Q: The target is bacterial deoxycytidine triphosphate deaminase: MADYPWESEPTVILTGEEIIRQYHLQRIEIDPFSAEQVNPNSYDFRLGTELLTYRNRELDVQVRQPTERTRLTEAGLVLQPDRVYLGSTMEKMGSDHYVPIIRGKSSLGRLGLFVNITADLIDIGSHNNWTLQFHAVQPVRIYPGMRIGQVTFWVPVGTIKLYSGKYQGSVGPRPSEAFRDFEAPGSTDSPDHLRPA

The starting minibinder is: GEFEIYFKPFSKLTHDEVLEQLEKNLDKLEKMLDSGEISPETIAKTIDVMQISIDVYDEEKGPKLNKKQKKQLEKIKAYLERLKKRFEASQ

A model of the two together, with the target as the first chain:
């Protein structure tokens, strides 16, 4: 038996070897799962085929913002620096056991491409083609299926409460729902995510 | 493509289907080596993933395999060992 809680705690980040093991044991979902995409401490995920942009240049956080959908083809698409682009992972990913944290690849960051602006923490229990948020410092061409980011998996401490939200099973990119934070109290059934920070 | 090695998780496959998947993936690894066009880094990663996958399967399900399946698993292990030695000799 361990004398202290921290003496029996597992390591906090999974290595690539452990990602493979936990994938085969179904504690990590990555579909499709490709051998060449495993790294020493992460898994490289690929870009799906659809992007969203907002139709309005000025965005209002209190208003549902209309979007425009664009399909990526083999010719690629040049991302412009004056707007945000929403994409999705090609893979469906998630875990009921480990917290996923996503980030861009160093090689893309060196081209001024931010792959996830502020939403790198994925709720434990989320199983989706995750939405990605792109910002390009200067024009950059991207392609469907390219390795666009990487996910790490972290061992949580404490009681796990699994994601049970309405976006479970999402396939394509999903636009902002920030306007819901400004709805009158009692007009929604999801008050926790409406709390001001 | 033809040289990308994909897996389905073992829990979604029968024992025979897992062994077939491992064999097919080893055949792809051999084709990657034969081509001479795949980076050493990619080949090394693929070998590592194949080794870990085989080890996990053997540990989790090996005792439950029948005699024919155990023999097939041993052939799979030997096949990977040959490909590993071939790769190392080419470095």
């Amino acid at each position: 038996m361990a004398d202290y809680p921290w003496e029996s705690e597992p390591t906090v980040i999974l290595t690539g070897e452990e990602i493979i093991r936990q994938y085969h044991l179904q504690r990590i979902e990555i579909d499709p799962f490709s051998a060449e995409q495993v790294n020493p401490n992460s898994y490289d995920f690929r870009l799906g085929t659809e992007l969203l942009t907002y139709r309005n240049r000025e965005l209002d956080v209190q208003v549902r913002q209309p979007t425009e959908r664009t399909r990526l083809t083999e010719a690629g698409l040049v991302l412009q620096p004056d707007r945000v682009y929403l994409g999705s992972t090609m893979e469906k990913m998630g875990s009921d056991h480990y917290v996923p944290i996503i980030r861009g690849k160093s090689s893309l960051g060196r081209l001024g491409l931010f792959v996830n602006i502020t939403a790198d923490l994925i709720d434990i229990g989320s199983h989706n083609n995750w939405t990605l948020q792109f910002h390009a410092v200067q024009p950059v061409r991207i392609y469907p299926g390219m390795r666009i980011g990487q996910v790490t998996f972290w061992v949580p401490v404490g009681t796990i409460k699994l994601y049970s939200g309405k976006y479970q099973g999402s396939v394509g990119p999903r636009p902002s729902e920030a306007f819901r934070d400004f709805e009158a109290p009692g007009s929604t059934d999801s008050p926790d995510h409406l709390r001001p920070a | 493509g033809e040289f990308e090695i994909y897996f389905k998780p073992f829990s979604k496959l029968t024992h025979d289907e897992v062994l077939e998947q491992l064999e097919k993936n080893l055949d792809k690894l051999e084709k990657m080596l034969d081509s001479g066009e795949i980076s050493p880094e990619t080949i090394a990663k693929t070998i590592d993933v194949m080794q870990i996958s085989i080890d996990v399967y053997d540990e989790e399900k090996g005792p439950k395999l029948n005699k024919k399946q155990k023999k097939q698993l041993e052939k799979i292990k030997a096949y990977l060992e040959r490909l590993k030695k071939r790769f190392e000799a080419s470095q």

A: All structures and binding outcomes here are computed predictions, not measurements.

Q: Binder K31, in helix 1, and N66, in a loop, make no lasting target contact. Is binding lower or higher after K31R with N66S?

A: Neither; predicted binding is essentially the same. The new residues also stay off the target, which probably explains it. The starting design remains the incumbent, on which the next variant is built.

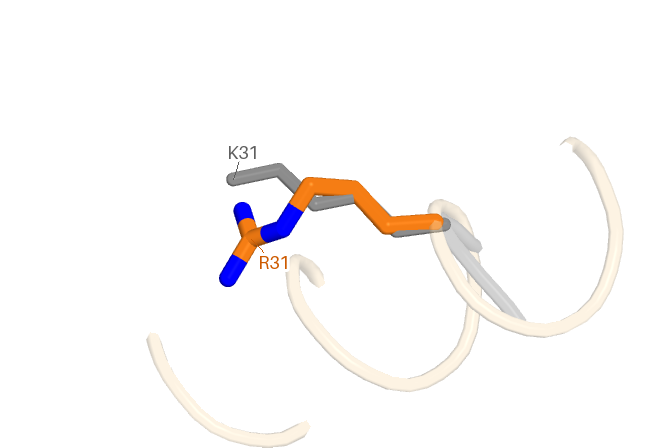
K31R, with no target residue near enough to draw; close-ups show old side chains gray, new ones orange and target residues blue. These views use one predicted model apiece and draw its polar contacts as dashes; the text goes by what most predictions agree on, which may be fewer bonds.

Q: In the binder's N-terminal loop, I5 rests on target A35 and pairs backbones with it, while K12 grazes target Q26. In helix 2, K45 hydrogen-bonds to target N39, near the like-charged R147. Would I5F, K12G and K45Q make binding worse or better?

A: Worse, by prediction. F5 keeps the A35 contacts, G12 loses touch, and Q45 bonds to the backbone of target V38 instead, while binder V49 slips off V38. The altered contacts around helix 2 may matter, but no swap is isolated.

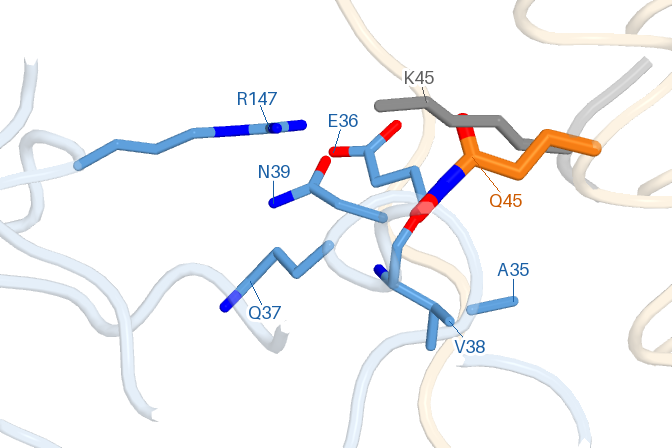
K45Q beside target A35, E36, Q37, V38, N39 and R147.

Q: On binder helix 2, S53 touches and hydrogen-bonds to target H24, and E60 lies against target L25. Explain what S53N and E60K do, together with I5Q at the A35 contact.

A: They greatly impair predicted binding. The variant has no reliable placement, so its contacts cannot be read. Asparagine might crowd H24 where the smaller serine fits, though either other swap could be responsible.

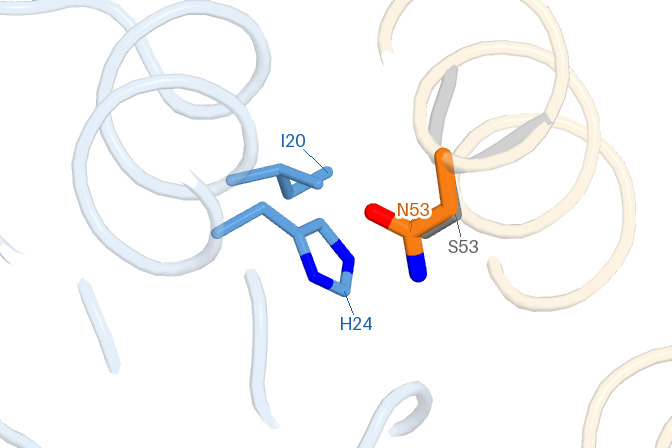
S53N, overlaid on the incumbent's pose, with target I20 and H24.

Q: Binder I52, in helix 2, sits against target E17 and I20. Is I52V likely to hurt, combined with I5R and K12R at the A35 and Q26 contacts?

A: Yes, it is predicted to hurt badly. V52 keeps the same neighbors, and R12 only brushes target Q26 and D31. R5 loses A35 and merely grazes target F33, while binder E4 loses target E36 and its salt bridge to R46. That suggests the trouble lies in the loop.

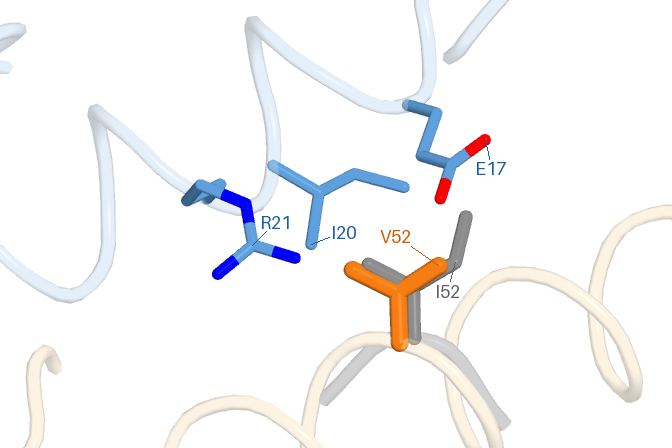
I52V with target E17, I20 and R21.

Q: Binder loop residue S11 touches and hydrogen-bonds to target Q26. Assess whether S11N, with I5W beside target A35, gains or loses affinity.

A: It is expected to lose affinity. N11 bonds to the backbones of target H24 and L25 and touches L25 and Q26. W5 still meets A35 but loses the backbone bond, and binder E4 again leaves its partners. The bulky ring may keep the loop from lying close.

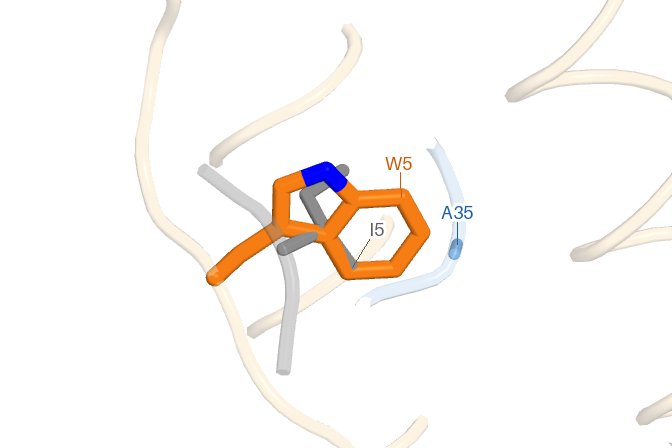
I5W next to target A35.

Q: Binder P9, in the loop, nestles against target Y23 and Q26, and V56, in helix 2, against target R21. Are P9I and V56W tolerated without loss of affinity?

A: No, predicted affinity falls sharply, and no dependable bound arrangement emerges. Losing proline could loosen the loop, or tryptophan could be too large beside R21; there are no contacts to settle it.

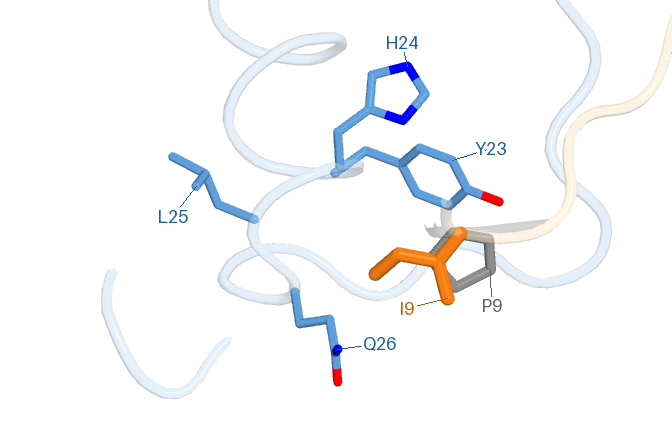
P9I with target Y23, H24, L25 and Q26.

Q: Binder E2, in the loop, and Q72, in helix 3, have no stable target partners. Is binding lower or higher after E2D and Q72R?

A: Neither; computed binding is about the same, so the incumbent stays. D2 and R72 likewise leave the target alone, presumably why little changes.

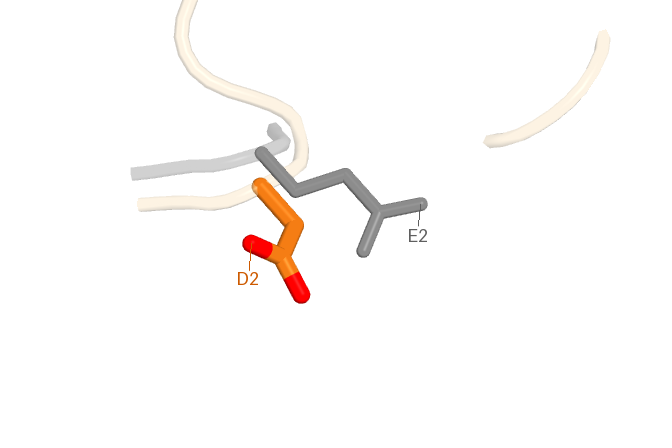
E2D, with no target residue near enough to draw.

Q: Binder loop residue Y6 lies on target P32 and S34. Would Y6N, with K45S and E60K at the N39 and L25 contacts, make binding worse or better?

A: Worse, in the prediction. N6 hydrogen-bonds to S34 and K60 still touches L25, but S45 only skims target V38. Serine is probably too short to reach N39, although the other swaps may contribute.

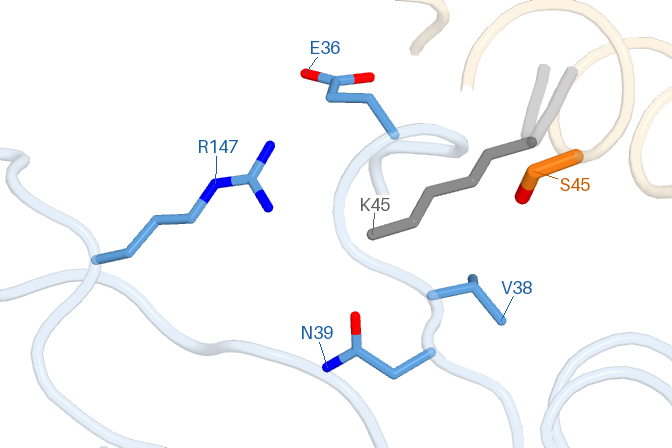
K45S with target E36, V38, N39 and R147.

Q: Binder I52 touches target E17 and I20, while Q69, in helix 3, has no regular partner. Explain what I52T and Q69D do.

A: They enhance predicted binding, and this variant becomes the incumbent. T52 keeps both neighbors, and D69 stays off the target. Elsewhere, binder F10 and S11 gain hydrogen bonds to the backbone of target H24. A smaller residue at 52 may let the binder settle more snugly, but the swaps are not separated.

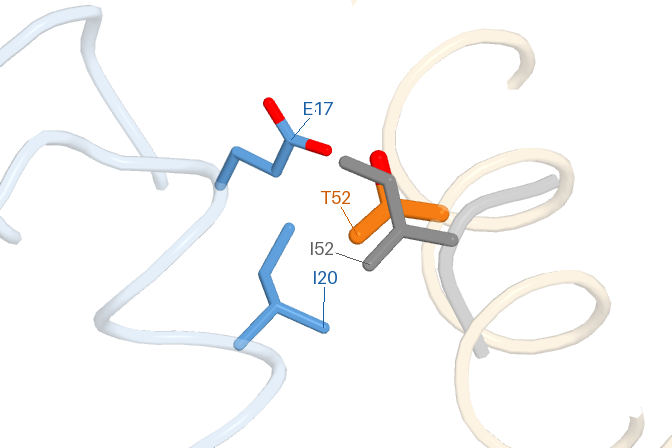
I52T against target E17 and I20.

Q: Binder E59, in helix 2, now forms a salt bridge with target R21. Is E59Y likely to hurt, along with I5Y at target A35 and T52R at target E17 and I20?

A: Yes, the modelled interaction suffers heavily, with no trustworthy placement. Arginine might pair with E17 in principle, but may not fit here. Tyrosine also removes the charge at 59 and adds bulk at 5, so each swap is suspect.

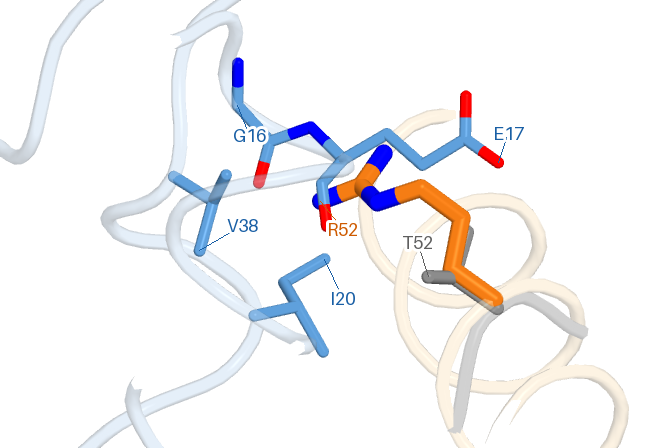
T52R, overlaid on the incumbent's pose, with target G16, E17, I20 and V38.

Q: In the binder loop, I5 meets target A35, Y6 covers P32 and S34, and K8 brushes Y23 and H24. Assess whether I5L, Y6F and K8P gain or lose affinity.

A: They are predicted to lose a great deal. P8 keeps its light contacts, but L5 and F6 lift away. Binder F7 shifts onto A35, giving up its packing against Y23 and its backbone bond to target F33, and binder S11 loses its backbone pairing with H24. Proline's restricted backbone may distort the loop, or leucine may hold it extended less well than isoleucine.

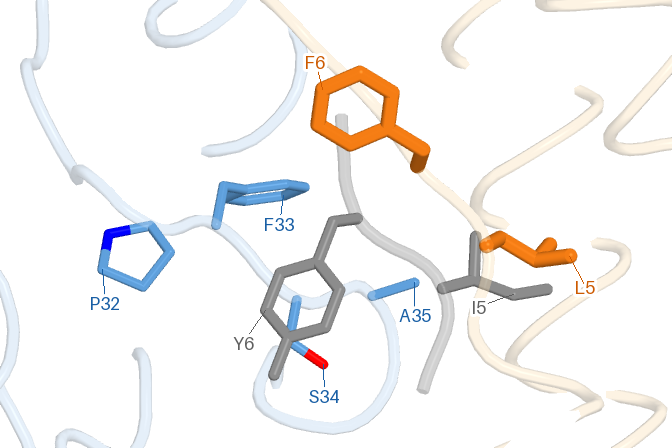
I5L and Y6F with target P32, F33, S34 and A35.

Q: Binder E4 bridges to target R46 while touching the like-charged E36. Binder Y6 covers target P32 and S34, and S11 bonds to target H24 and Q26. Are E4D, Y6N and S11G tolerated?

A: Yes, with predicted affinity about unchanged, so the incumbent stays. D4 remains near E36 without the salt bridge, N6 hydrogen-bonds to S34, and G11 bonds to H24 and Q26 through its backbone. The original side chains seem dispensable here, which makes Y6N a less likely cause of the earlier loss alongside K45S.

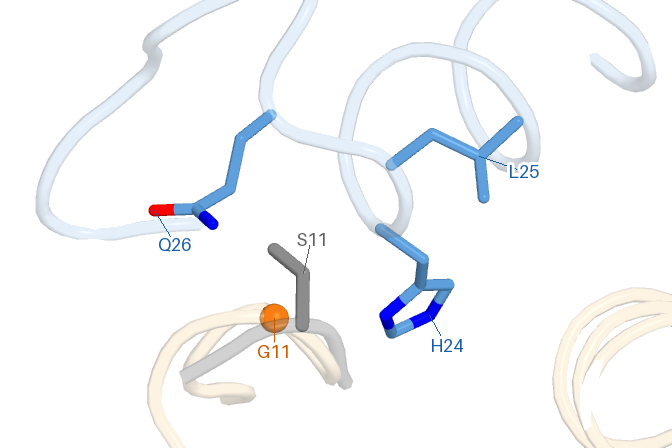
S11G with target H24, L25 and Q26.

Q: With binder S11 bonded to target H24 and Q26, and binder Q72 off the interface, is binding lower or higher after S11K and Q72R?

A: Higher, as computed, and both swaps join the incumbent. K11 keeps the backbone pairing with H24 and lies along target L25 and Q26. Q72R still makes no contact and appeared in a neutral variant, so packing by lysine's long hydrocarbon stem is the likelier cause.

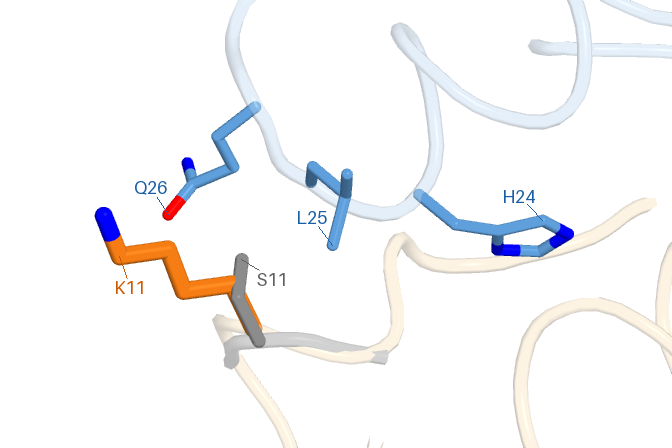
S11K with target H24, L25 and Q26.

Q: Binder I5 meets target A35, T52 meets target E17 and I20, and K61, in helix 2, has no lasting contact. Would I5V, T52V and K61F make binding worse or better?

A: Better, by prediction, and all are carried forward. Both valines preserve the existing contacts, F61 reaches target L25, and binder E60 gains a salt bridge to target R21. The new hydrophobic contact plausibly helps, while valine keeps the beta-branched shape at 5 and 52, but no swap can take sole credit.

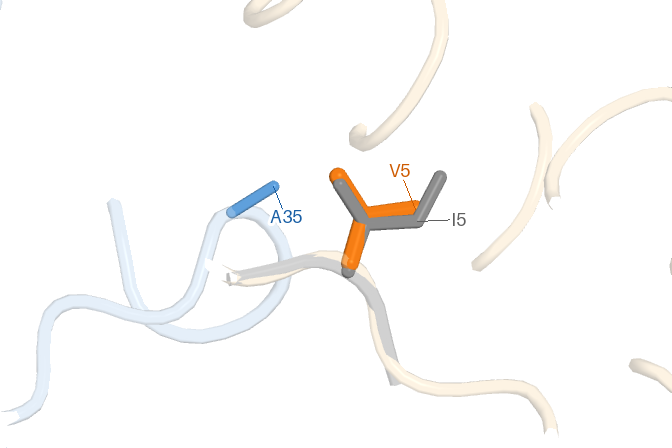
I5V next to target A35.

Q: Binder F10 rests on target H24 and bonds to it through the backbone. Binder K45 now bonds to target N39 and the backbones of E36 and V38, and V56 touches target R21. Explain what F10K, K45L and V56A do.

A: They severely impair predicted binding, leaving the binder's position uncertain. Leucine cannot make lysine's side-chain hydrogen bonds, and the other swaps remove an aromatic ring and shrink a hydrophobic contact. Any of these could contribute.

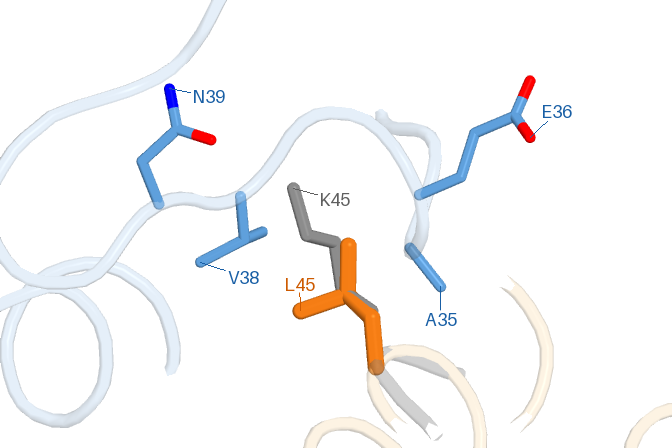
K45L, overlaid on the incumbent's pose, with target A35, E36, V38 and N39.

Q: Binder Y6 covers target P32 and S34, K11 lies along target L25 and Q26, and binder Q21, in helix 1, is off the interface. Are Y6F, K11N and Q21N likely to hurt?

A: Yes, they are expected to hurt. F6 keeps its neighbors, N21 stays clear, and N11 keeps lysine's contacts while adding a bond to the L25 backbone. However, binder F61 loses L25, which may outweigh the added bond.

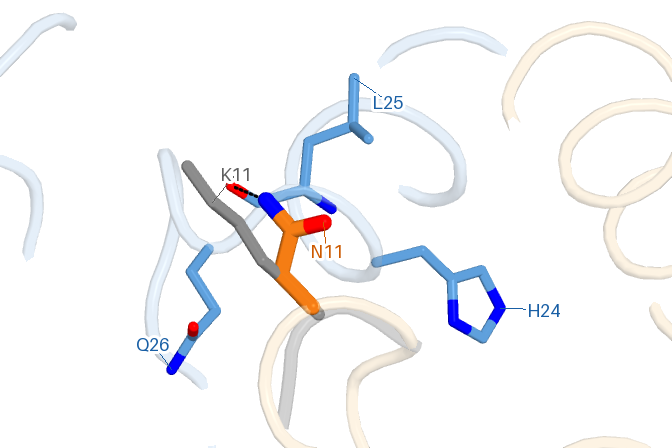
K11N with target H24, L25 and Q26.

Q: Which design comes out best overall?

A: The incumbent carrying I5V, S11K, I52V, K61F, Q69D and Q72R. It is predicted to bind far better than the start, with a confidently modelled interface: GEFEVYFKPFKKLTHDEVLEQLEKNLDKLEKMLDSGEISPETIAKTIDVMQVSIDVYDEEFGPKLNKKDKKRLEKIKAYLERLKKRFEASQ

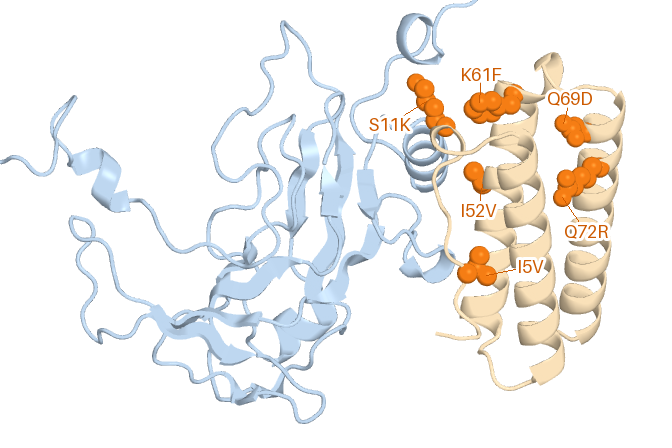
The final complex, with the target pale blue, the binder pale orange and side chains changed from the start as orange spheres.

Q: What does this target want from a binder?

A: The predictions favor a loop held by backbone hydrogen bonds, from binder 5 to target A35, 7 to F33, and 10 and 11 to H24. Position 5 seems to prefer valine or isoleucine, since every other residue tried there came in a losing variant. The best design keeps F7, P9 and F10 against target H24, with lysine at 11. Binder positions 4 and 6 look more forgiving.

On helix 2, they favor lysine at 45 reaching target N39 and the nearby backbone, valine at 49 and valine or threonine at 52 against target I20, and serine at 53 beside H24. Binder V56 and the acidic E59 and E60 engage target R21, while F61 covers target L25.

They argue against replacing K45 or P9, and against proline at 8, asparagine at 11, arginine at 52 and tryptophan at 56. Because every variant combines swaps, each of these preferences remains an inference.